Researcher: A helical tyrosine, flanked by a loop serine, marks this site on a 2Fe-2S ferredoxin-type domain-containing protein from Bdellovibrionota. The binder is an antibody Fv, numbered sequentially along each chain rather than by an antibody scheme.

The target sequence: MQIITIVGRASGREQKLEVPGEDYSQNLLFWLRDQGVTIASSCDGDGVCKRCYIQNGWLTCQMTVGEFLIQEPSGRIEVGYL

The starting heavy and light chains: VH: EVQLQQSGPELEKPGASVKISCKASGYTSTVPAINWVKQSNGKSLEWIGNIFPALGVASYNQKFKGRATLTVDKSSSTAYMQLKSLTSEDSAVYYCARPILGGSALAYWGQGTTLTVSS VL: DIQMTQSPASLSASVGETVTITCRASKNVRRFLAWYQQKQGKSPQLLVYNAKKLAEGVPSRFSGSGSGTQFSLKINSLQPEDFGSYYCQHTYGSPYTFGGGTKLEIK

Predicted starting complex, target first:
Amino acid sequence: MQIITIVGRASGREQKLEVPGEDYSQNLLFWLRDQGVTIASSCDGDGVCKRCYIQNGWLTCQMTVGEFLIQEPSGRIEVGYL
Amino acid sequence: EVQLQQSGPELEKPGASVKISCKASGYTSTVPAINWVKQSNGKSLEWIGNIFPALGVASYNQKFKGRATLTVDKSSSTAYMQLKSLTSEDSAVYYCARPILGGSALAYWGQGTTLTVSS
Amino acid sequence: DIQMTQSPASLSASVGETVTITCRASKNVRRFLAWYQQKQGKSPQLLVYNAKKLAEGVPSRFSGSGSGTQFSLKINSLQPEDFGSYYCQHTYGSPYTFGGGTKLEIK
Repeated sequence: MQIITIVGRASGREQKLEVPGEDYSQNLLFWLRDQGVTIASSCDGDGVCKRCYIQNGWLTCQMTVGEFLIQEPSGRIEVGYL
Repeated sequence: EVQLQQSGPELEKPGASVKISCKASGYTSTVPAINWVKQSNGKSLEWIGNIFPALGVASYNQKFKGRATLTVDKSSSTAYMQLKSLTSEDSAVYYCARPILGGSALAYWGQGTTLTVSS
Repeated sequence: DIQMTQSPASLSASVGETVTITCRASKNVRRFLAWYQQKQGKSPQLLVYNAKKLAEGVPSRFSGSGSGTQFSLKINSLQPEDFGSYYCQHTYGSPYTFGGGTKLEIK
């Protein structure tokens, strides 16, 4: 079971989220929202607004949960406000 | 180009098990996921499950849970689907497929493996 | 599980005609919807992903539209190579279910 850790840059708070295997193919932006994590987007995940980015310039709306974990083995996602 | 080469046709008896292979070639430096799909009667498509080789995690459609097992060989870029306790309802063509980068739509498909289960 | 209801089940059309195939999801799948073409005796091939994005190499006479629970695949100016079967699939979350298919035959 992989873990995604959400880190709020402003607050310093952390939230650990367990990732079940059936979720790995889900869109990362919408998976995060289903977990209650707010990621900015004005295009509803279409990618055109470029607001859904996180650290290293990754766009959460353009990757799956599994792809993120492969690229970022630490599982850490930094957001401006948690 | 990514190519998925599946093992050849299988003929089995009810109650037996079968293991179908799917070897990826071409661009193999990253293999994000391998999906398996069943096609019955040349028409109905059913998602069986997938496996993420780098993460060592498989997930299954509940219809196949307990009978299907998805594995990978770490060194050969080869995925396997084992199906046990076969019945005639398992007679079908089985495909492996890889998703498009960044999503779950199945962009690359193997040629299919025909399984016939008869007494 | 999210059911995908595809219609029509079969369709006859002539070369040069424009046809539309529809797919309805039992739950909101946002834009996570794919379309596949399967020619007789061949593996399925991806046509459209994320409802409206064409896969590599797919002619522009194919177009996808819709979001939420209602989706369409439109084929303008049918060509002989377009006859075969078409399937939708939601890609929202596990299990990734397919529609029942549409067989497109030459009239």

How do they meet?

Modeller: Every structure and binding effect here is inferred by computation, not observed. That tyrosine, target Y24, lies against heavy F52, L55 and V57 in CDR-H2, a loop that also covers target I70. Heavy N50 and S104 hydrogen-bond to target S25, while light R30 and F32 rest against target F30. Each step makes a substitution in the parent sequence, the best design so far.

Researcher: What does S to R at position 94 of the light chain, in CDR-L3, do?

Modeller: It gives a poorer predicted binder and is dropped. Arginine, like serine, lies against target E22, but forms no salt bridge despite its complementary charge. Heavy S59 also loses contact with target E22, and light K52 loses its salt bridge to target D46. The longer side chain may fit badly here.

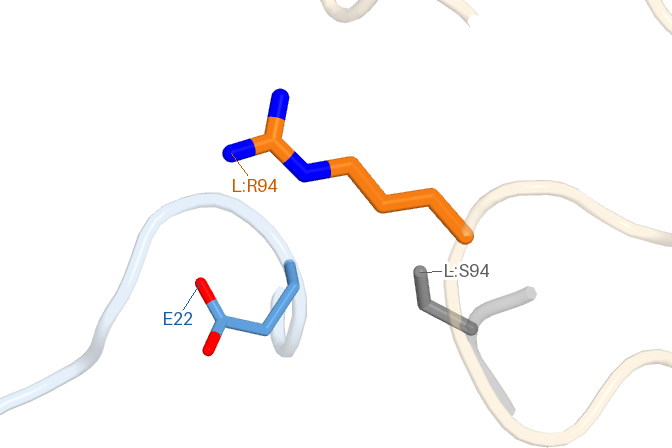
Light S to R at position 94 beside target E22, with the old side chain gray, the new one orange and the target blue. Here and below, any dashes link polar atoms that lie close in one sampled model; the text goes by what most predictions agree on, which may be fewer bonds.

Researcher: And R to N at light position 31, in CDR-L1?

Modeller: It scores about level with the parent sequence, which stays. Arginine only grazes target D44 and D46, whereas asparagine hydrogen-bonds to D46. That gain may be offset by losing the light K52 salt bridge and the contact between heavy F52 and target S25.

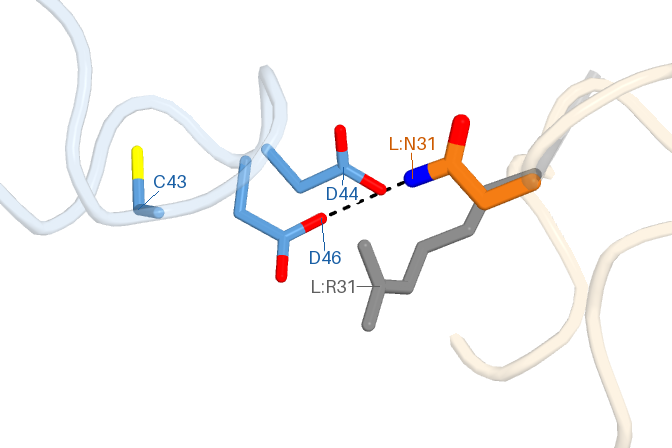
Light R to N at position 31, with target D44 and D46.

Researcher: What about Y to F at light position 96, in CDR-L3?

Modeller: The calculation has no real preference, so tyrosine stays. Either ring rests against target S25, suggesting that the hydroxyl adds little. Target D46 switches its salt bridge from light K52 to light K53.

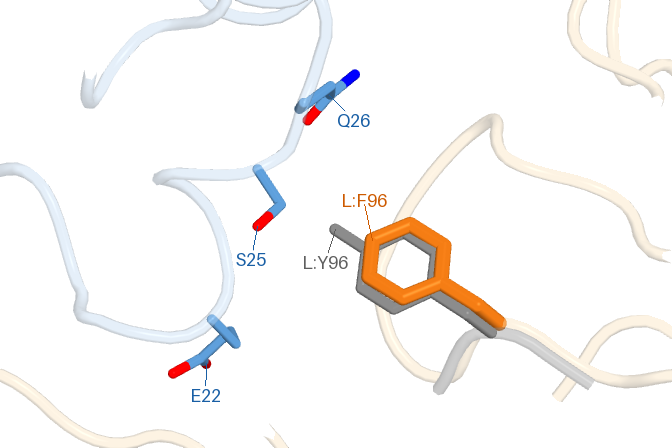
Light Y to F at position 96, with target E22, S25 and Q26.

Researcher: How does A to E at heavy position 54, in CDR-H2, fare?

Modeller: About the same, and alanine is retained. Both residues contact target I70, whose hydrocarbon side chain offers a carboxylate no partner. Again light K53 replaces light K52 in pairing with target D46.

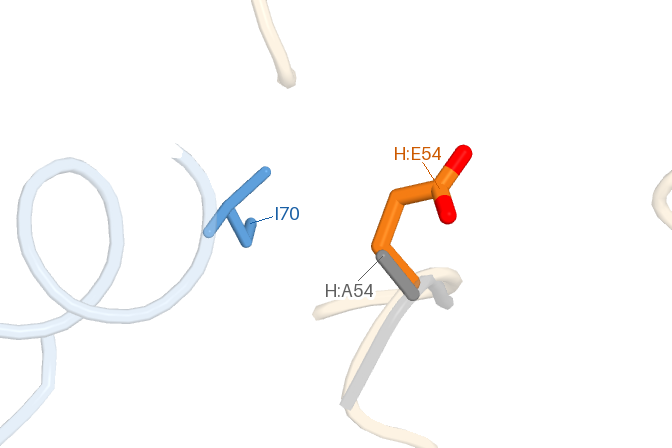
Heavy A to E at position 54, beside target I70.

Researcher: What follows from G to R at light position 93, in CDR-L3?

Modeller: The modelled interface improves, and this becomes the parent sequence. The contacts do not explain why: glycine and arginine both merely brush target Q26. The light K52 salt bridge to target D46 disappears here too, so its loss accompanies better, poorer and unchanged predictions alike.

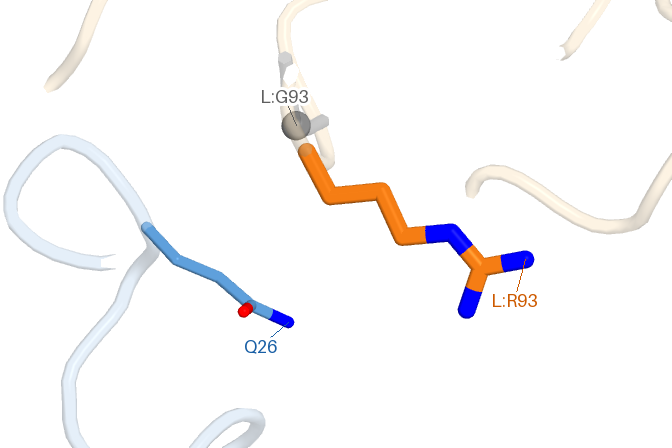
Light G to R at position 93, beside target Q26.

Researcher: With light R93 in place, what does R to Y at light position 31 do?

Modeller: The prediction hardly moves, so arginine stays. In this parent sequence it hydrogen-bonds to the backbone of target G45. Tyrosine instead lies against target F30 and G45, apparently an even trade of a polar bond for ring packing.

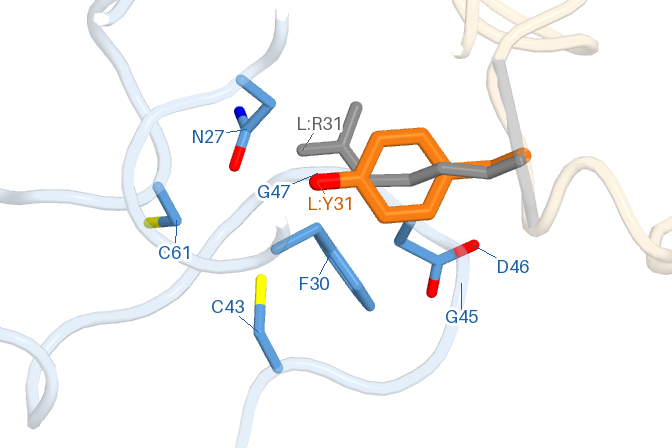
Light R to Y at position 31, with target residues including F30, G45 and D46.

Researcher: And V to L at heavy position 57, in CDR-H2?

Modeller: That substitution is disfavored by the calculation, and valine remains. Both side chains meet target Y24, so the contacts give no clear cause. Perhaps compact, beta-branched valine fits against the ring better than the longer leucine, although both are hydrophobic.

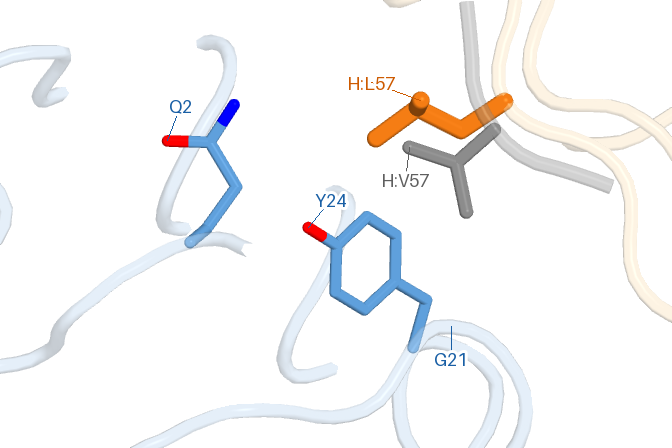
Heavy V to L at position 57, with target Q2, G21 and Y24.

Researcher: What happens with V to N at heavy position 31, in CDR-H1?

Modeller: It scores much like the parent sequence and is not kept. Neither residue makes a lasting contact with the target, which probably explains why the change in polarity matters so little.

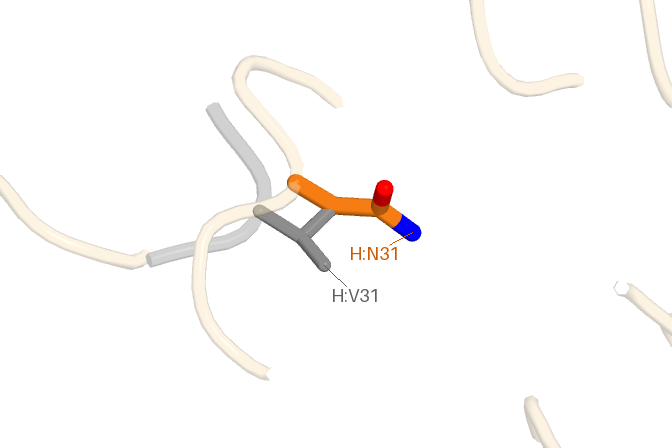
Heavy V to N at position 31, with no target residue near enough to draw.

Researcher: How about G to L at heavy position 102, in CDR-H3?

Modeller: The modelled interface is about as good as before, so glycine stays. Its backbone hydrogen bond to target E67 gives way to leucine packing against target M63 and E67. Heavy V31 gains contact with target E67 and Q71, and heavy F52 with target I70, but heavy S104 loses its bond to the target S25 backbone. Added packing seems to balance lost hydrogen bonding.

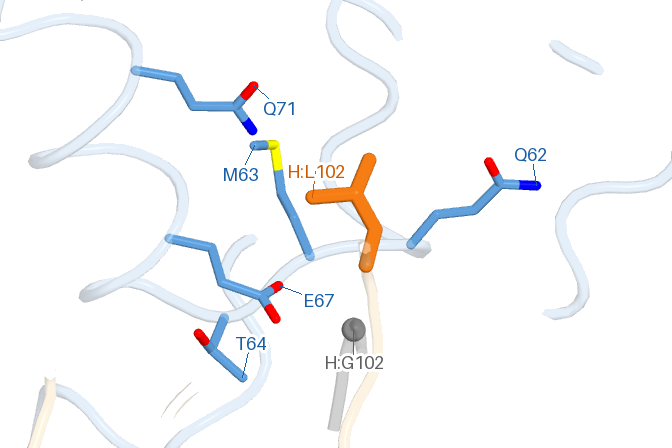
Heavy G to L at position 102, with target residues including M63 and E67.

Researcher: What does R to L at light position 31 give?

Modeller: An essentially equal predicted binder, which is not adopted. Leucine's side chain cannot make arginine's hydrogen bond to the target G45 backbone and only skims target D44. That bond therefore looks dispensable.

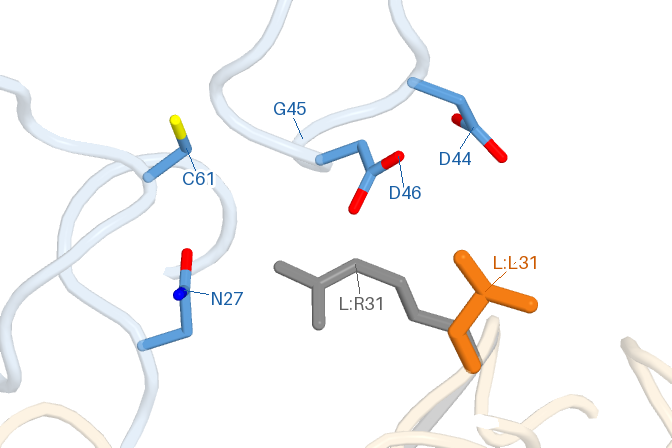
Light R to L at position 31, with target residues including D44, G45 and D46.

Researcher: And S to D at heavy position 59, in CDR-H2?

Modeller: It is neither favored nor disfavored, and serine remains. Aspartate keeps serine's contacts with target G21 and E22 but puts a negative charge near that glutamate. Meanwhile light R93 settles against target Q26 and forms a salt bridge with target D34, possibly offsetting the repulsion.

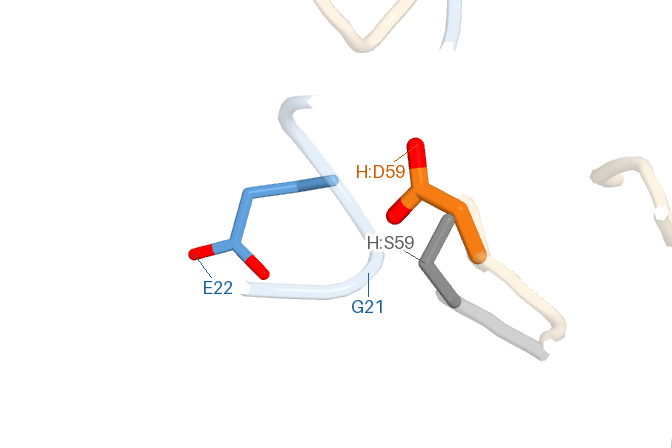
Heavy S to D at position 59, with target G21 and E22.

Researcher: How does S to T at light position 94 compare?

Modeller: It scores below the parent sequence and is discarded. Threonine still contacts target E22, heavy V31 reaches target E67, and light R93 forms a salt bridge with target D34, so the contacts do not account for the decline. Since arginine is also disfavored here, I infer that the position tolerates little bulk beyond serine.

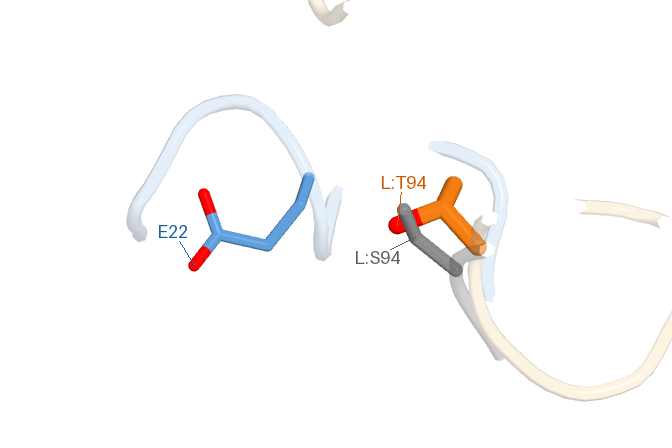
Light S to T at position 94, beside target E22.

Researcher: What about K to R at light position 53, in CDR-L2?

Modeller: The calculation rates them about equally, so lysine is kept. Arginine turns a glancing contact with target D46 into a salt bridge. As in earlier steps, pairing with that aspartate seems to count for little, perhaps because it costs both charges some of their hydration.

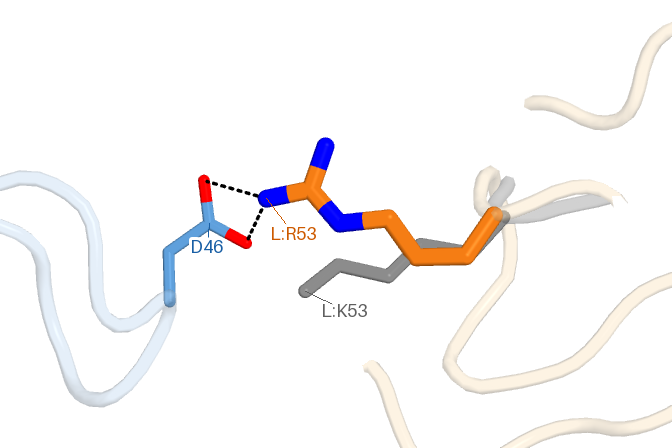
Light K to R at position 53, beside target D46.

Researcher: What comes of F to W at heavy position 52, in CDR-H2?

Modeller: It is a better predicted binder and becomes the parent sequence. Tryptophan keeps phenylalanine's contacts with target Y24, S25 and G66, extends to E67 and I70, and hydrogen-bonds to S25. Its larger ring system carries an NH donor, which plausibly suits a patch where hydrophobic surface adjoins a serine.

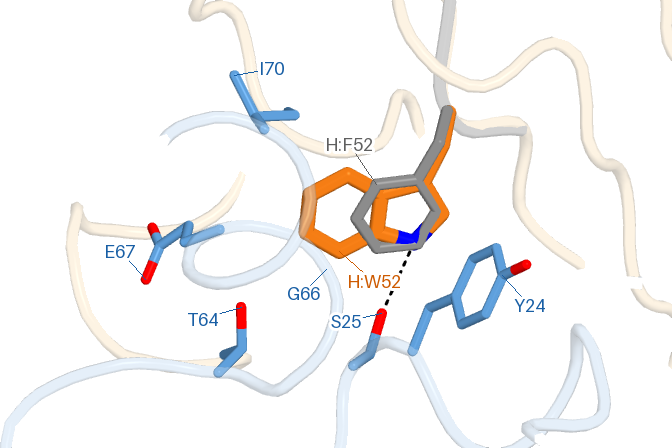
Heavy F to W at position 52, with target residues including Y24, S25, G66, E67 and I70.

Researcher: With heavy W52 present, how does R to Y at light position 31 fare?

Modeller: Again it scores about level, and arginine stays. Tyrosine now preserves the hydrogen bond to the target G45 backbone, while exchanging arginine's contact with target D46 for one with F30. Neither arrangement appears to have an advantage.

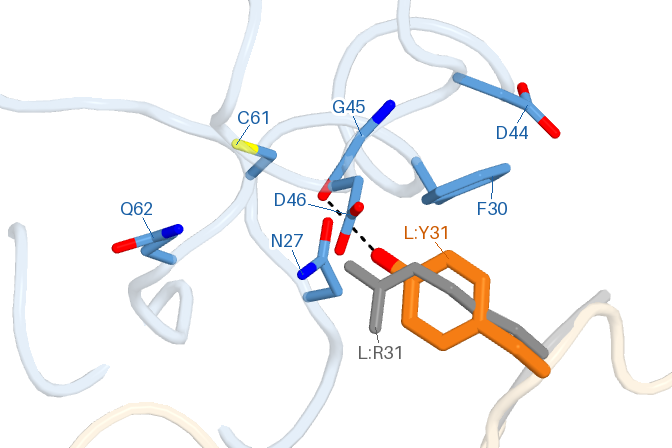
Light R to Y at position 31, with target residues including F30, G45 and D46.

Researcher: And W to T at heavy position 52?

Modeller: The modelled interface deteriorates, so tryptophan is retained. Threonine scarcely reaches target Y24 and I70, giving up the broad packing and the hydrogen bond to target S25. Heavy L55 also loses contact with target G66. Together with the phenylalanine comparison, this suggests that the patch rewards a large aromatic surface.

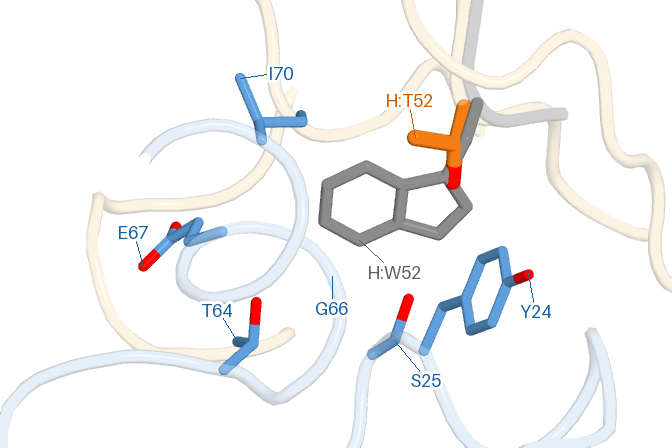
Heavy W to T at position 52, with target residues including Y24, S25, G66 and I70.

Researcher: What does L to P at heavy position 101, in CDR-H3, do?

Modeller: The prediction is practically unchanged, and leucine stays. Both residues make only marginal contact with target E67, and the loop seems to accommodate proline's restricted backbone.

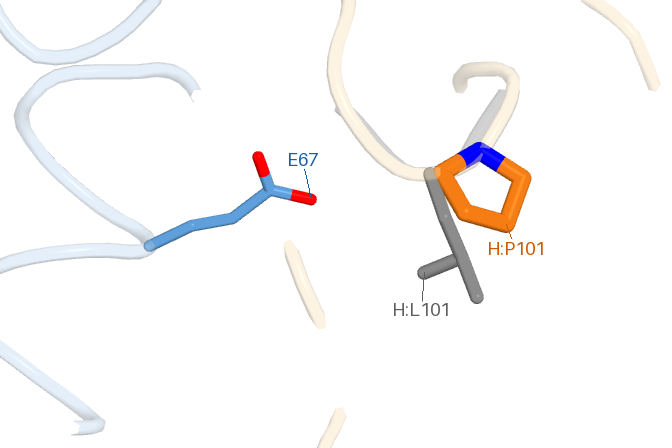
Heavy L to P at position 101, beside target E67.

Researcher: Which design is best overall?

Modeller: The one combining G to R at light position 93 with F to W at heavy position 52. It is a far better predicted binder than the starting design, though confidence in its modelled interface is moderate.

Its sequences: VH: EVQLQQSGPELEKPGASVKISCKASGYTSTVPAINWVKQSNGKSLEWIGNIWPALGVASYNQKFKGRATLTVDKSSSTAYMQLKSLTSEDSAVYYCARPILGGSALAYWGQGTTLTVSS VL: DIQMTQSPASLSASVGETVTITCRASKNVRRFLAWYQQKQGKSPQLLVYNAKKLAEGVPSRFSGSGSGTQFSLKINSLQPEDFGSYYCQHTYRSPYTFGGGTKLEIK

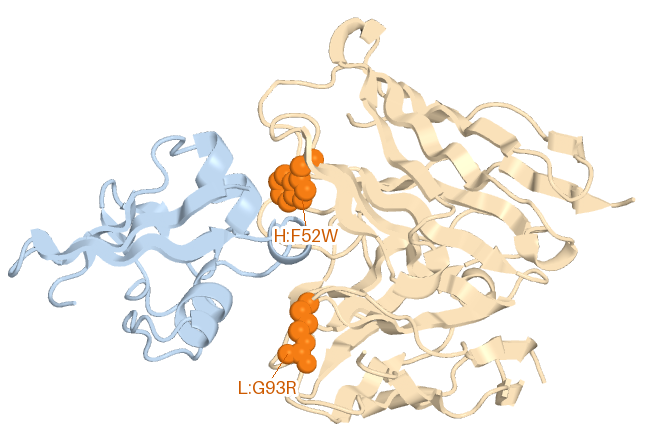
The whole final complex, with the target pale blue, the binder pale orange and the side chains that differ from the start as orange spheres.

Researcher: What does this target want from a binder?

Modeller: The predictions favor CDR-H2 covering target Y24, S25 and the helical surface around G66 and I70. Heavy position 52 does best with tryptophan, offering both a broad ring and a hydrogen-bond donor, alongside hydrophobic heavy L55 and compact heavy V57. Around them, the small polar heavy N50 and S104 hydrogen-bond to target S25, and the heavy G102 backbone bonds to target E67.

In the light chain, the favored design sets R30 and aromatic F32 against target F30, and a ring at position 96 against target S25. The calculation prefers small serine at light position 94, and arginine over glycine at light position 93, although that arginine has no firm contact in the final model to explain it.

The predictions argue against threonine at heavy position 52, leucine at heavy position 57, and arginine or threonine at light position 94. They are largely indifferent to the substitutions at light position 31 and to salt bridges with target D46, so an added contact alone is weak evidence of a better predicted binder.